The target is a tellurite resistance methyltransferase TehB-like domain-containing protein from Gammaproteobacteria.

Target sequence: MAEHVESPPAPAQLLEQFLPQLLATVELGEFVDLACGAGQNGLLLAQHGARVCFADRNEEALQRCQTAIERLPTAQQVGIRERVRYWPVDLEVEGENPLAGQSFAAVLVFRYLHRPLIPFLKQTIKPGGLLVYETFTVANRQFGRPNNERFLLQPGELGSWFADWQILHSEELLEQQPVPRAVAQLVARKPG

Starting antibody Fv, with heavy (HC) and light (LC) chains each numbered sequentially: VH: QVQLQQPGAELVKPGASVKVSCKASGYTFTSRAMYWVKQRPGQGLEWIGRIYPDDGITNYNQKFKGKATLTVDKSSSTAYMQLSSLTSEDSAVYYCAITKLLTWNVMAYWGQGTSVTVSS VL: DIVMTQSQKFMSTSVGDRVSVTCKASQNINSYLAWYQQKPGQSPKALIYSASKRFSGVPDRFTGSGSGTDFTLTISNVQSEDLAEYFCQQYYSLPLTFGAGTKLELK

The predicted pose of the binder on its target:
């Protein structure tokens, strides 16, 4: 039996929807894919010319991001290698700002929630920079995991944290494809 | 801690094939490509190719296409290089190697090498 | 294929000297260059990556420099254990290619 082909997850549709706005931000600075996992979201932006930091505490996950770039055609990968970096980082360290000293033009957060990080996300984004955030809501319990309240947004919660920003998109929705899930989505621009 | 174990020597006849093993330990076998390098006596180093153990995808130096075939056995964390239609030009030391995590195509960990001698 | 040229096959030196090993690429490779040391009967040992960054455990007396097409490995205060063969390798594009080597000998 052929081994499971490493089929990277597709980039999030929310990113593709707001790709023009993200690409208009490239000159402002580096993007970060926080808790990036397989790196499919950051890679989409890197392939379109963004400078991207892949952040995850798991170095093996970061190595999979690098491997995905290594497999690109040579013409594509050379430019991307100059524009990416890998950041092994624990985003849940108590008593510290894990993003201290970092400044990003855009922050991507997908399928990740750590409420103490939110103030630091707001600080680390440059004025005029973008946040793209999508993760599960409590309504997702009807579909299975995650079902722990710590990892689930309450109704309206994501938007409320960024109410003082320019809201480009704010939705809470149920999706049936490719897999049933309940998510909140936010795209916001930092004032200034 | 990272170890790549190769047999020390193989004596083979012209026209035959040989399969050189590289048993890996001390890291997640599927996380990095395995690189293969040839060194003839008194000569420099030649990159043969690499294989990604996760899905078996390979990249070969064109000079070795048809000569070398790279495979892996994930259950035993072992990589293999088969050399076919052996000639005296294939007599060399053959190394397996891997990178350090998060470095690009620089072989930080090397096997001890397998000396292949093709003798009529 | 990118050809890597180490124009000196042999270099004579004395303990305590400063020696420079050169490597020239046939095209711009940015800083995608590594240096390896190989002693008789041993596997190559990676010393330098990204033209100038030392691997862990490599003594400070080994320094790499250069970018583009011209690269140098400098060994300051040469020690007897530094008598080995040195290879450059580009990793800008596949196939990966190596220089022919420079053997450092005691005078």
């Amino acid at each position: 039996m052929a081994e499971h082909v490493e089929s990277p997850p597709a980039p999030a549709q929310l990113l593709e929807q707001f790709l023009p706005q993200l690409l208009a931000t490239v000159e402002l600075g580096e993007f970060v894919d926080l808790a990036c996992g397989a790196g499919q979201n950051g890679l989409l932006l890197a392939q379109h010319g963004a400078r991207v930091c892949f952040a995850d505490r798991n170095e093996e996950a970061l190595q999979r991001c690098q491997t995905a770039i290594e497999r690109l055609p040579t013409a594509q990968q050379v430019g991307i290698r100059e524009r990416v970096r890998y950041w092994p980082v624990d985003l849940e360290v108590e008593g510290e700002n894990p993003l201290a000293g970092q400044s990003f033009a855009a922050v991507l957060v997908f399928r990740y929630l750590h409420r103490p990080l939110i103030p630091f996300l707001k600080q680390t984004i440059k004025p005029g920079g973008l946040l793209v955030y999508e993760t599960f809501t409590v309504a997702n319990r009807q579909f299975g995991r995650p079902n722990n309240e710590r990892f689930l947004l309450q109704p309206g919660e994501l938007g409320s944290w960024f109410a003082d920003w320019q809201i480009l998109h704010s939705e809470e929705l149920l999706e049936q494809q490719p897999v049933p899930r309940a998510v909140a989505q936010l795209v916001a621009r930092k004032p200034g | 801690q990272v170890q790549l174990q190769q047999p020390g020597a193989e004596l083979v006849k012209p026209g035959a094939s040989v399969k050189v093993s590289c048993k890996a330990s001390g890291y997640t076998f599927t996380s990095r490509a395995m690189y293969w390098v040839k060194q003839r006596p008194g000569q420099g180093l030649e990159w043969i190719g690499r294989i990604y153990p996760d899905d078996g995808i390979t990249n070969y130096n064109q000079k070795f296409k048809g000569k070398a075939t790279l495979t892996v056995d994930k259950s035993s964390s072992t990589a293999y290089m088969q050399l076919s239609s052996l000639t005296s030009e294939d007599s060399a030391v053959y190394y397996c190697a891997i990178t350090k995590l998060l470095t690009w195509n620089v072989m930080a960990y090397w096997g001890q090498g397998t000396s292949v001698t093709v003798s009529s | 294929d990118i050809v890597m040229t180490q124009s000196q096959k042999f270099m004579s030196t004395s303990v305590g000297d400063r020696v420079s090993v050169t490597c020239k690429a046939s095209q711009n490779i940015n800083s995608y260059l590594a240096w390896y040391q190989q002693k008789p009967g041993q596997s190559p040992k990676a010393l330098i990556y990204s033209a100038s960054k030392r691997f862990s455990g490599v003594p400070d007396r080994f320094t790499g420099s250069g970018s583009g097409t011209d690269f140098t490995l400098t060994i300051s205060n040469v020690q007897s254990e530094d008598l080995a063969e040195y290879f450059c390798q580009q990793y800008y594009s596949l196939p990966l290619t190596f220089g022919a080597g420079t053997k450092l000998e005691l005078k």

All structures and binding changes described here are computed predictions, not laboratory measurements.

The first candidate changes HC arginine 32 to serine and HC threonine 103 to aspartate. The arginine rests against target Gln63, and the threonine shares a backbone hydrogen bond with target Gln66. With these edits, the predicted verdict for binding is severe impairment. The serine still meets Gln63, but the aspartate only grazes Gln66, and neighbouring HC Leu102 loses contacts, suggesting a disturbed loop. The starting design remains the reference.

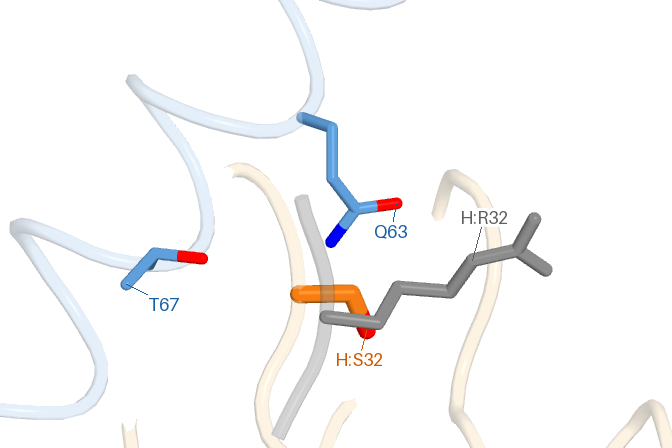
HC arginine 32 to serine near target Gln63 and Thr67, with the old side chain gray, the new one orange and target residues blue. Each close-up shows one of several predicted models, with close polar atoms joined by dashes; the text goes by what most predictions agree on, which may be fewer bonds.

The next candidate changes HC threonine 28 to asparagine and HC tryptophan 104 to isoleucine. The threonine hardly reaches target Glu60, while the tryptophan covers target Gln66, Ile69, Glu70 and Arg81. The expected effect on affinity is beneficial, and this becomes the reference. The asparagine hydrogen-bonds to Glu60, and the isoleucine retains Gln66 and Glu70. Either the added bond or the reduced bulk could be responsible.

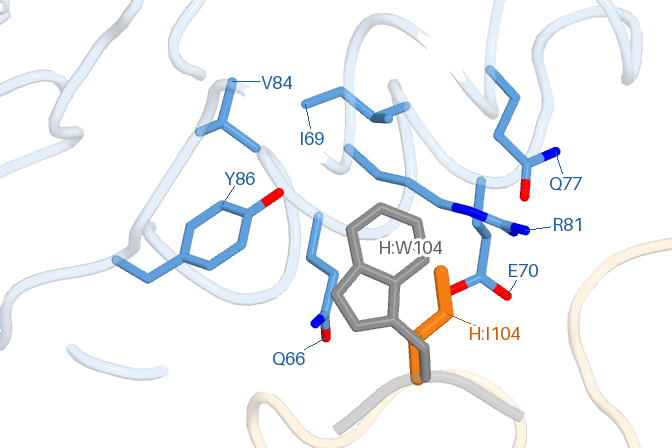
HC tryptophan 104 to isoleucine, with target Gln66, Ile69, Glu70 and Arg81.

HC tyrosine 52 to glutamate is paired with HC threonine 103 to arginine. The tyrosine lies against target Thr67 and Arg71 and hydrogen-bonds to Glu70; the threonine now only brushes target Gln66. On evaluation, the pair greatly hurts predicted binding. No reliable pose emerges, though replacing a partner of Glu70 with a like charge is plausibly costly.

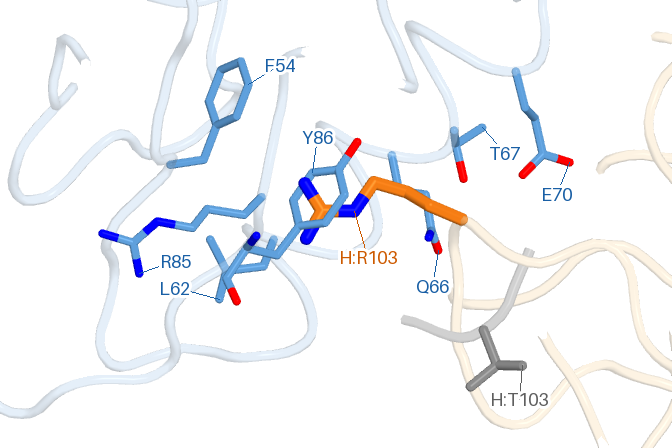
HC threonine 103 to arginine, overlaid on the reference pose near target Gln66, Glu70 and Tyr86.

HC aspartate 55 to tyrosine accompanies LC tyrosine 32 to glutamine. The aspartate forms a salt bridge with target Arg71, and the original tyrosine packs against and hydrogen-bonds to target Arg81 and Glu82. If both are introduced, the forecast is much weaker binding. The antibody cannot be placed with confidence, so loss of those interactions is only a likely cause.

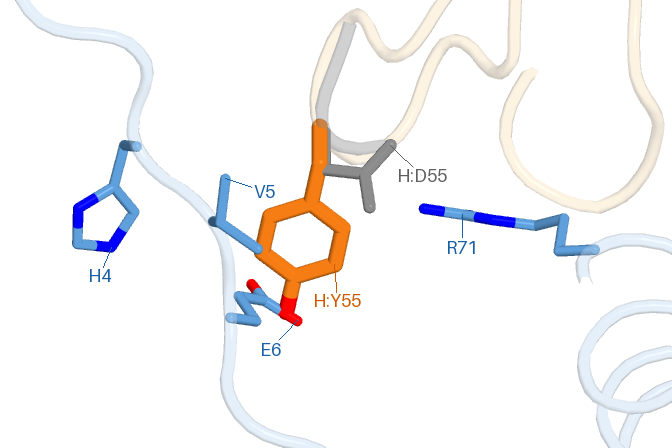
HC aspartate 55 to tyrosine, overlaid on the reference pose near target His4 and Arg71.

Another candidate changes HC isoleucine 104 to arginine and LC tyrosine 32 to lysine. The isoleucine contacts target Gln66 and Glu70, and the tyrosine target Arg81 and Glu82. The computed effect on affinity is strongly detrimental. The pose is uncertain, but two added positive charges near Arg81 could be repelled.

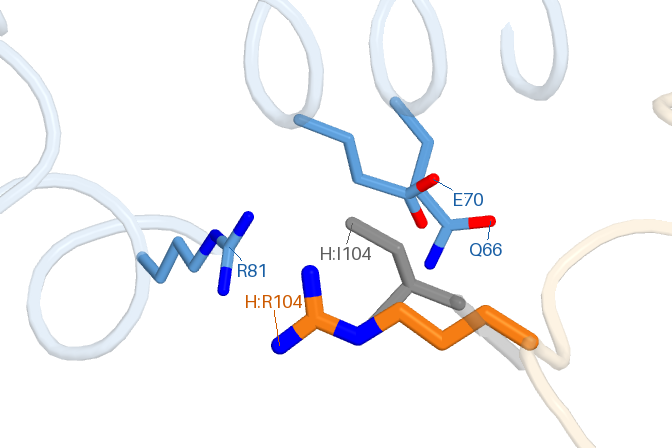
HC isoleucine 104 to arginine, with target Gln66, Glu70 and Arg81.

HC leucine 102 to phenylalanine is tried with LC tyrosine 32 to glutamine. The leucine touches target Leu62, Gln63 and Tyr86, with backbone hydrogen bonds to Gln63 and Gln66; the tyrosine holds target Arg81 and Glu82. Together the edits hurt modelled binding. The phenylalanine reaches target Pro88 but lacks those backbone bonds, and the glutamine scarcely engages, so lost hydrogen bonding may outweigh the new packing.

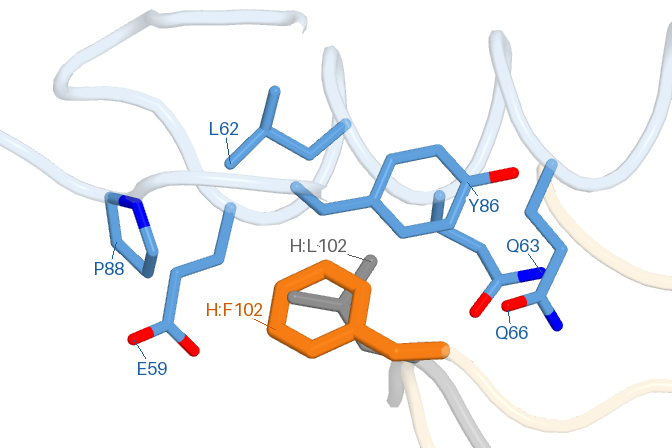
HC leucine 102 to phenylalanine, with target Leu62, Tyr86 and Pro88.

HC leucine 101 to threonine comes with LC tyrosine 91 to serine. The leucine leans on target Gln63, and the tyrosine skims target Arg81. The predicted verdict for binding is impairment. The serine gains a backbone hydrogen bond to Arg81, but the threonine hardly reaches Gln63 and HC Asn28 loses its bond to target Glu60, losses that probably outweigh the gain.

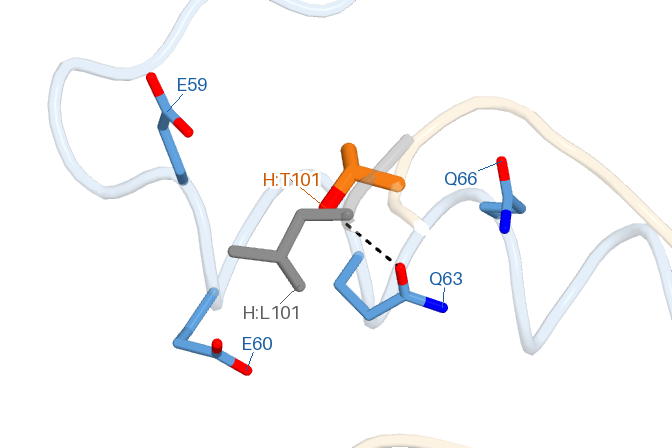
HC leucine 101 to threonine, with target Glu60, Gln63 and Gln66.

Next come HC leucine 102 to valine and LC tyrosine 32 to tryptophan, replacing partners of target Leu62, Gln63, Gln66 and Tyr86, and of target Arg81 and Glu82, respectively. The expected effect on affinity is very harmful. No dependable pose is available to explain this; valine may be too short, or tryptophan too bulky.

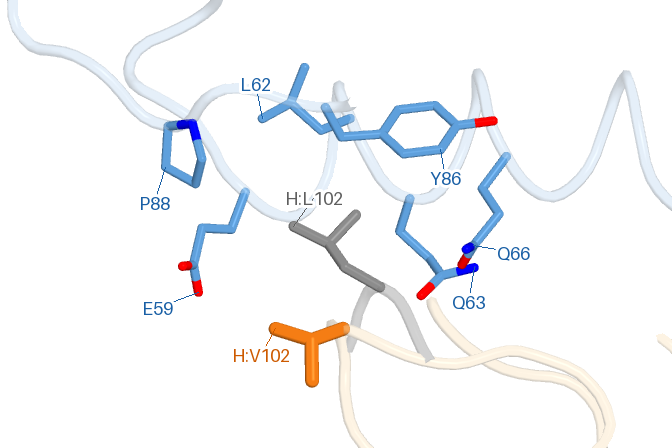
HC leucine 102 to valine, overlaid on the reference pose near target Leu62, Gln63 and Tyr86.

The reversion of HC asparagine 28 to threonine is combined with HC isoleucine 57 to aspartate. The asparagine packs against and hydrogen-bonds to target Glu60, while the isoleucine grazes target Arg71. On evaluation, predicted binding suffers. The threonine keeps the bond without the packing, the aspartate finds no steady partner, and HC Leu102 loses its packing against target Gln63, suggesting a looser fit.

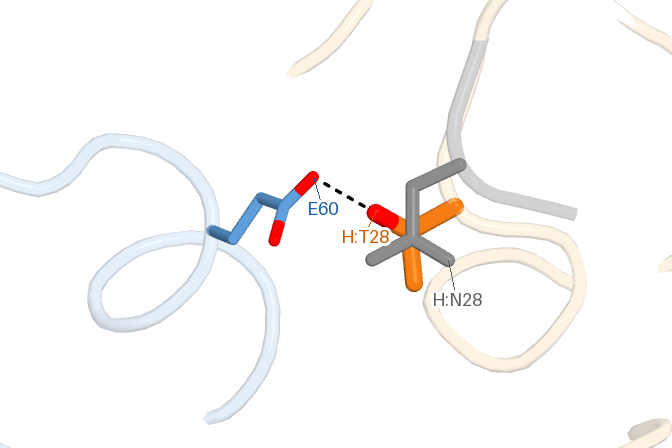
HC asparagine 28 to threonine, with target Glu60.

The following candidate changes LC tyrosine 32 to methionine and LC tyrosine 91 to aspartate. The former tyrosine hydrogen-bonds to target Arg81 and Glu82; the latter only brushes Arg81. With both introduced, the forecast for binding is improvement, and this becomes the reference. The methionine lies against target Val78 and Arg81, while the aspartate makes a salt bridge and a backbone hydrogen bond with Arg81. A flexible nonpolar neighbour and a countercharge plausibly suit this arginine, although the pose also shifts and rearranges HC contacts.

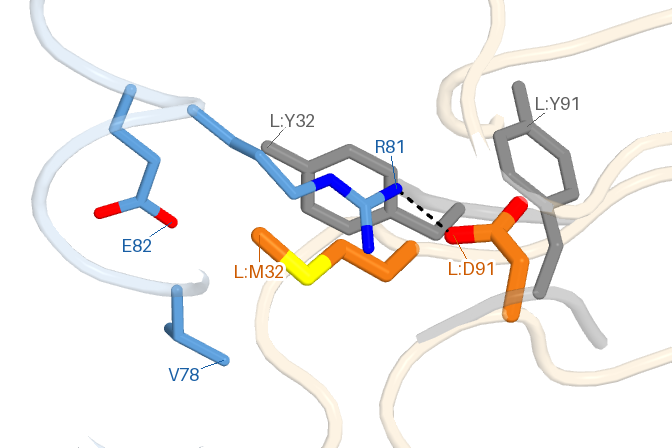
LC tyrosine 32 to methionine and LC tyrosine 91 to aspartate, with target Val78, Arg81 and Glu82.

HC lysine 100 to leucine is paired with LC asparagine 30 to alanine. The lysine has a backbone hydrogen bond with target Gln66, and the asparagine hydrogen-bonds to target Glu82. The computed effect on affinity is detrimental. Leucine preserves the backbone bond, but alanine's side chain cannot bond to Glu82, and HC Leu101 loses its backbone bond to target Gln63. Either loss may contribute.

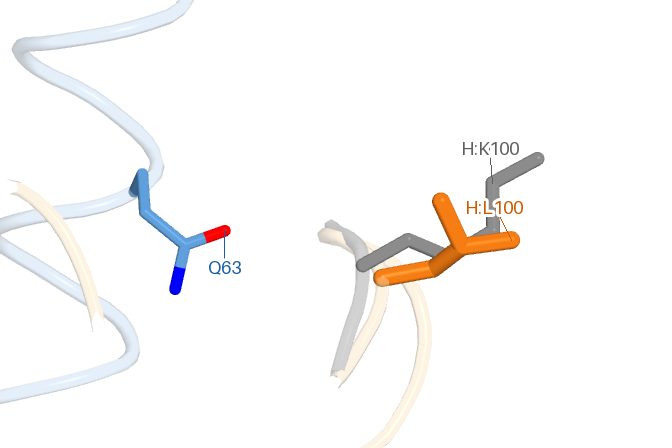
HC lysine 100 to leucine, with target Gln63.

HC asparagine 28 to aspartate accompanies LC leucine 94 to threonine. The asparagine now simply rests against target Glu60, and the leucine skims target Thr74. Together the edits help modelled binding, and both pass into the reference. The aspartate forms a salt bridge with target Arg64, which probably offsets its closeness to the like-charged Glu60. The threonine stays marginal, while elsewhere packing against target Glu70 increases and HC Asn105 gains a hydrogen bond to target Gln77.

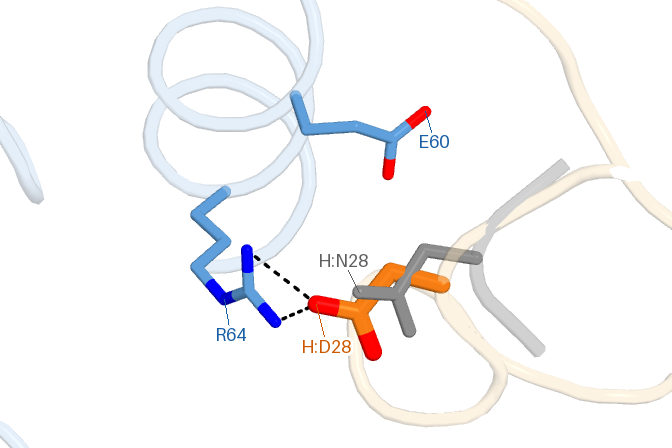
HC asparagine 28 to aspartate, with target Glu60 and Arg64.

HC leucine 101 to phenylalanine comes with LC asparagine 30 to glutamate. The leucine sits among target Leu62, Gln66 and Tyr86 with a backbone bond to Gln63, and the asparagine bonds to target Glu82. The predicted verdict for binding is severe impairment. The pose is unresolved, but crowding by the ring or repulsion from Glu82 could be responsible.

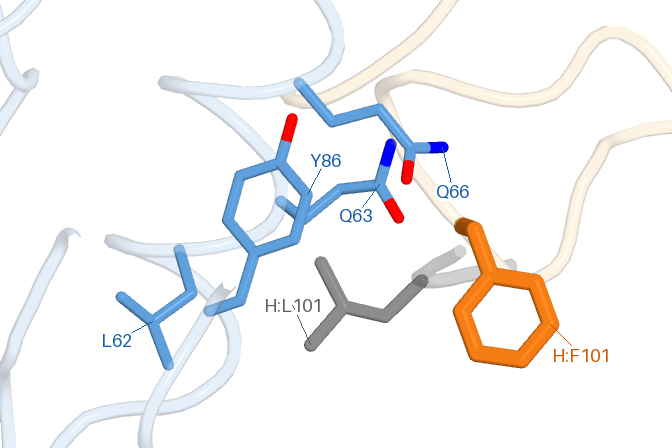
HC leucine 101 to phenylalanine, overlaid on the reference pose near target Leu62, Gln66 and Tyr86.

Another candidate changes HC aspartate 28 to lysine and LC tyrosine 92 to aspartate. The original aspartate pairs with target Arg64 beside Glu60, and the tyrosine covers target Thr74 and Val78. The expected effect on affinity is strongly detrimental. The lysine makes a backbone bond to Glu60, but the Arg64 bridge disappears and the new aspartate hardly touches the target. Lost charge pairing and lost aromatic packing may both matter.

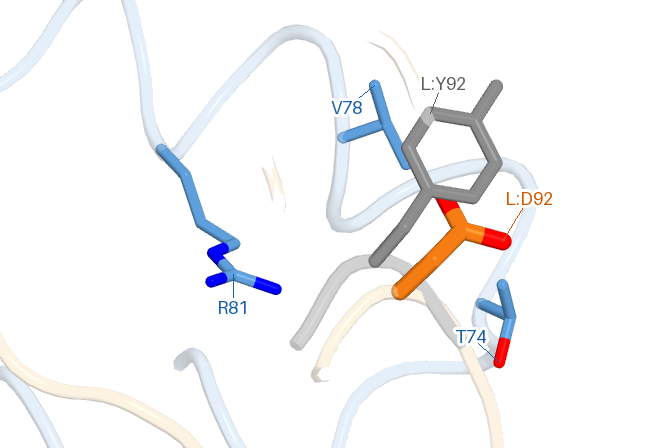
LC tyrosine 92 to aspartate, with target Thr74, Val78 and Arg81.

LC aspartate 91 to glutamate is tried with LC threonine 94 to alanine. The aspartate bridges to target Arg81, and the threonine grazes target Thr74. On evaluation, the pair neither clearly helps nor hurts predicted binding, so the reference stands. Glutamate keeps the salt bridge and backbone bond, while alanine has no steady contact, suggesting that charge matters more than length at LC position 91.

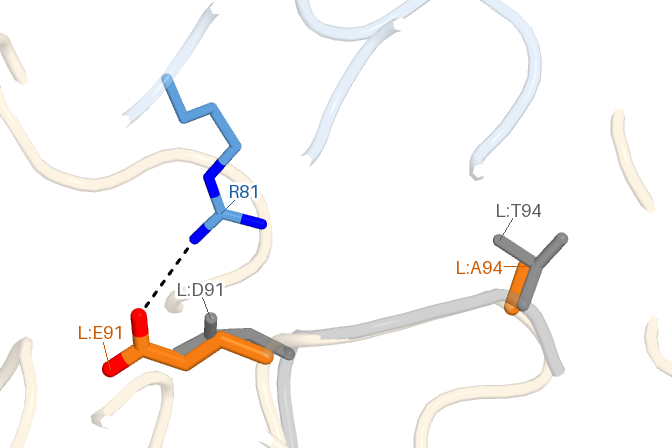
LC aspartate 91 to glutamate and LC threonine 94 to alanine, with target Arg81.

HC isoleucine 57 to tryptophan is combined with HC asparagine 105 to histidine. The isoleucine brushes target Arg71, and the asparagine hydrogen-bonds to target Gln77. If both are introduced, the forecast is weaker binding. The tryptophan meets target His4 and Arg71, and the histidine keeps Gln77 while adding target Glu70. However, HC Arg50 loses its salt bridge to Glu70, which may be worth more than the additions.

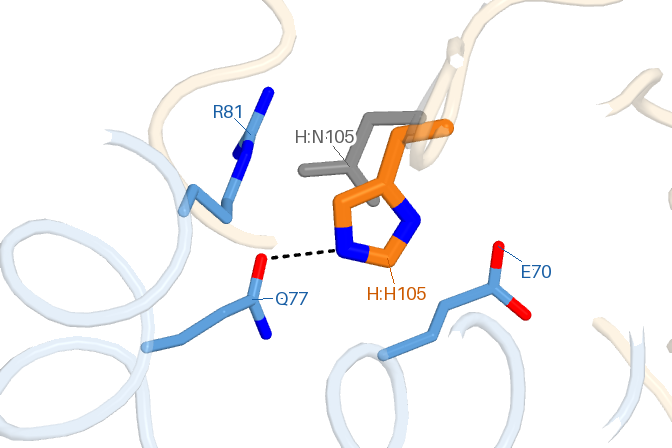
HC asparagine 105 to histidine, with target Glu70, Gln77 and Arg81.

HC serine 31 to threonine is paired with LC methionine 32 to valine. The serine touches target Gln63 and Arg64 and bonds to Glu60 and Thr67; the methionine spans target Val78, Arg81 and Glu82. The computed effect on affinity is detrimental. Threonine preserves the serine's contacts, whereas valine scarcely reaches Arg81. The shorter side chain may be the cause, though contacts also change across HC positions 101 to 104.

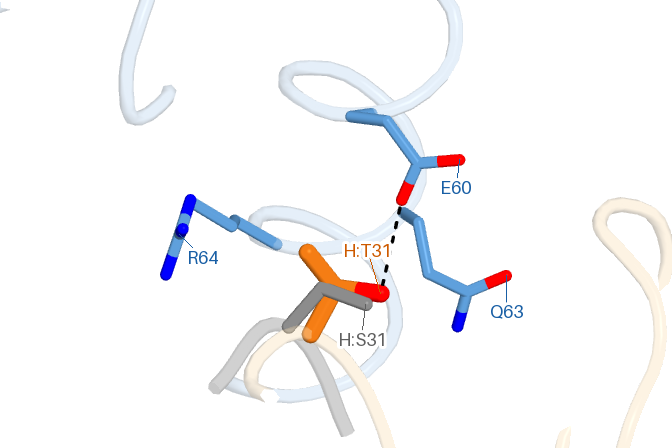
HC serine 31 to threonine, with target Glu60, Gln63 and Arg64.

The best design carries HC threonine 28 to aspartate, HC tryptophan 104 to isoleucine, LC tyrosine 32 to methionine, LC tyrosine 91 to aspartate and LC leucine 94 to threonine. It is predicted to bind far better than the starting antibody, with a confidently modelled interface.

Final sequence: VH: QVQLQQPGAELVKPGASVKVSCKASGYDFTSRAMYWVKQRPGQGLEWIGRIYPDDGITNYNQKFKGKATLTVDKSSSTAYMQLSSLTSEDSAVYYCAITKLLTINVMAYWGQGTSVTVSS VL: DIVMTQSQKFMSTSVGDRVSVTCKASQNINSMLAWYQQKPGQSPKALIYSASKRFSGVPDRFTGSGSGTDFTLTISNVQSEDLAEYFCQQDYSTPLTFGAGTKLELK

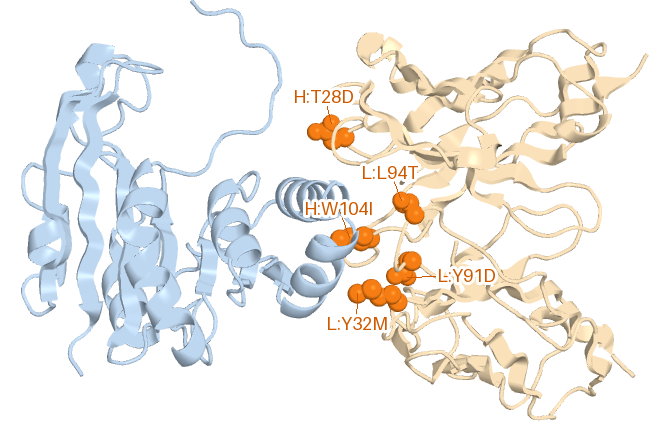
The whole final complex, with the target pale blue, the antibody pale orange and side chains that differ from the start as orange spheres.

The predictions favor a binder that complements the charges along this target's helices, although paired edits leave individual contributions uncertain. Acids suit the target's arginines: HC Asp28 for Arg64, HC Asp54 and Asp55 for Arg71, and aspartate or glutamate at LC position 91 for Arg81. The target's glutamates take basic or hydrogen-bonding partners: HC Ser31 and Arg32 for Glu60, HC Tyr35, Arg50 and Tyr52 for Glu70, and LC Asn30 for Glu82.

For packing, the predictions favor medium-sized nonpolar side chains: leucines at HC positions 101 and 102 near target Tyr86, isoleucine at HC position 104 against target Ile69, and methionine at LC position 32 along target Arg81. LC Tyr92 adds an aromatic ring over target Thr74 and Val78, and HC positions 100 to 103 supply backbone hydrogen bonds with target Gln63 and Gln66. The predictions disfavor candidates that resize those leucines, place positive charge beside target Arg64 or Arg81, turn the partners of target Glu70 or Glu82 into acids, or gain bulky contacts at the expense of a salt bridge.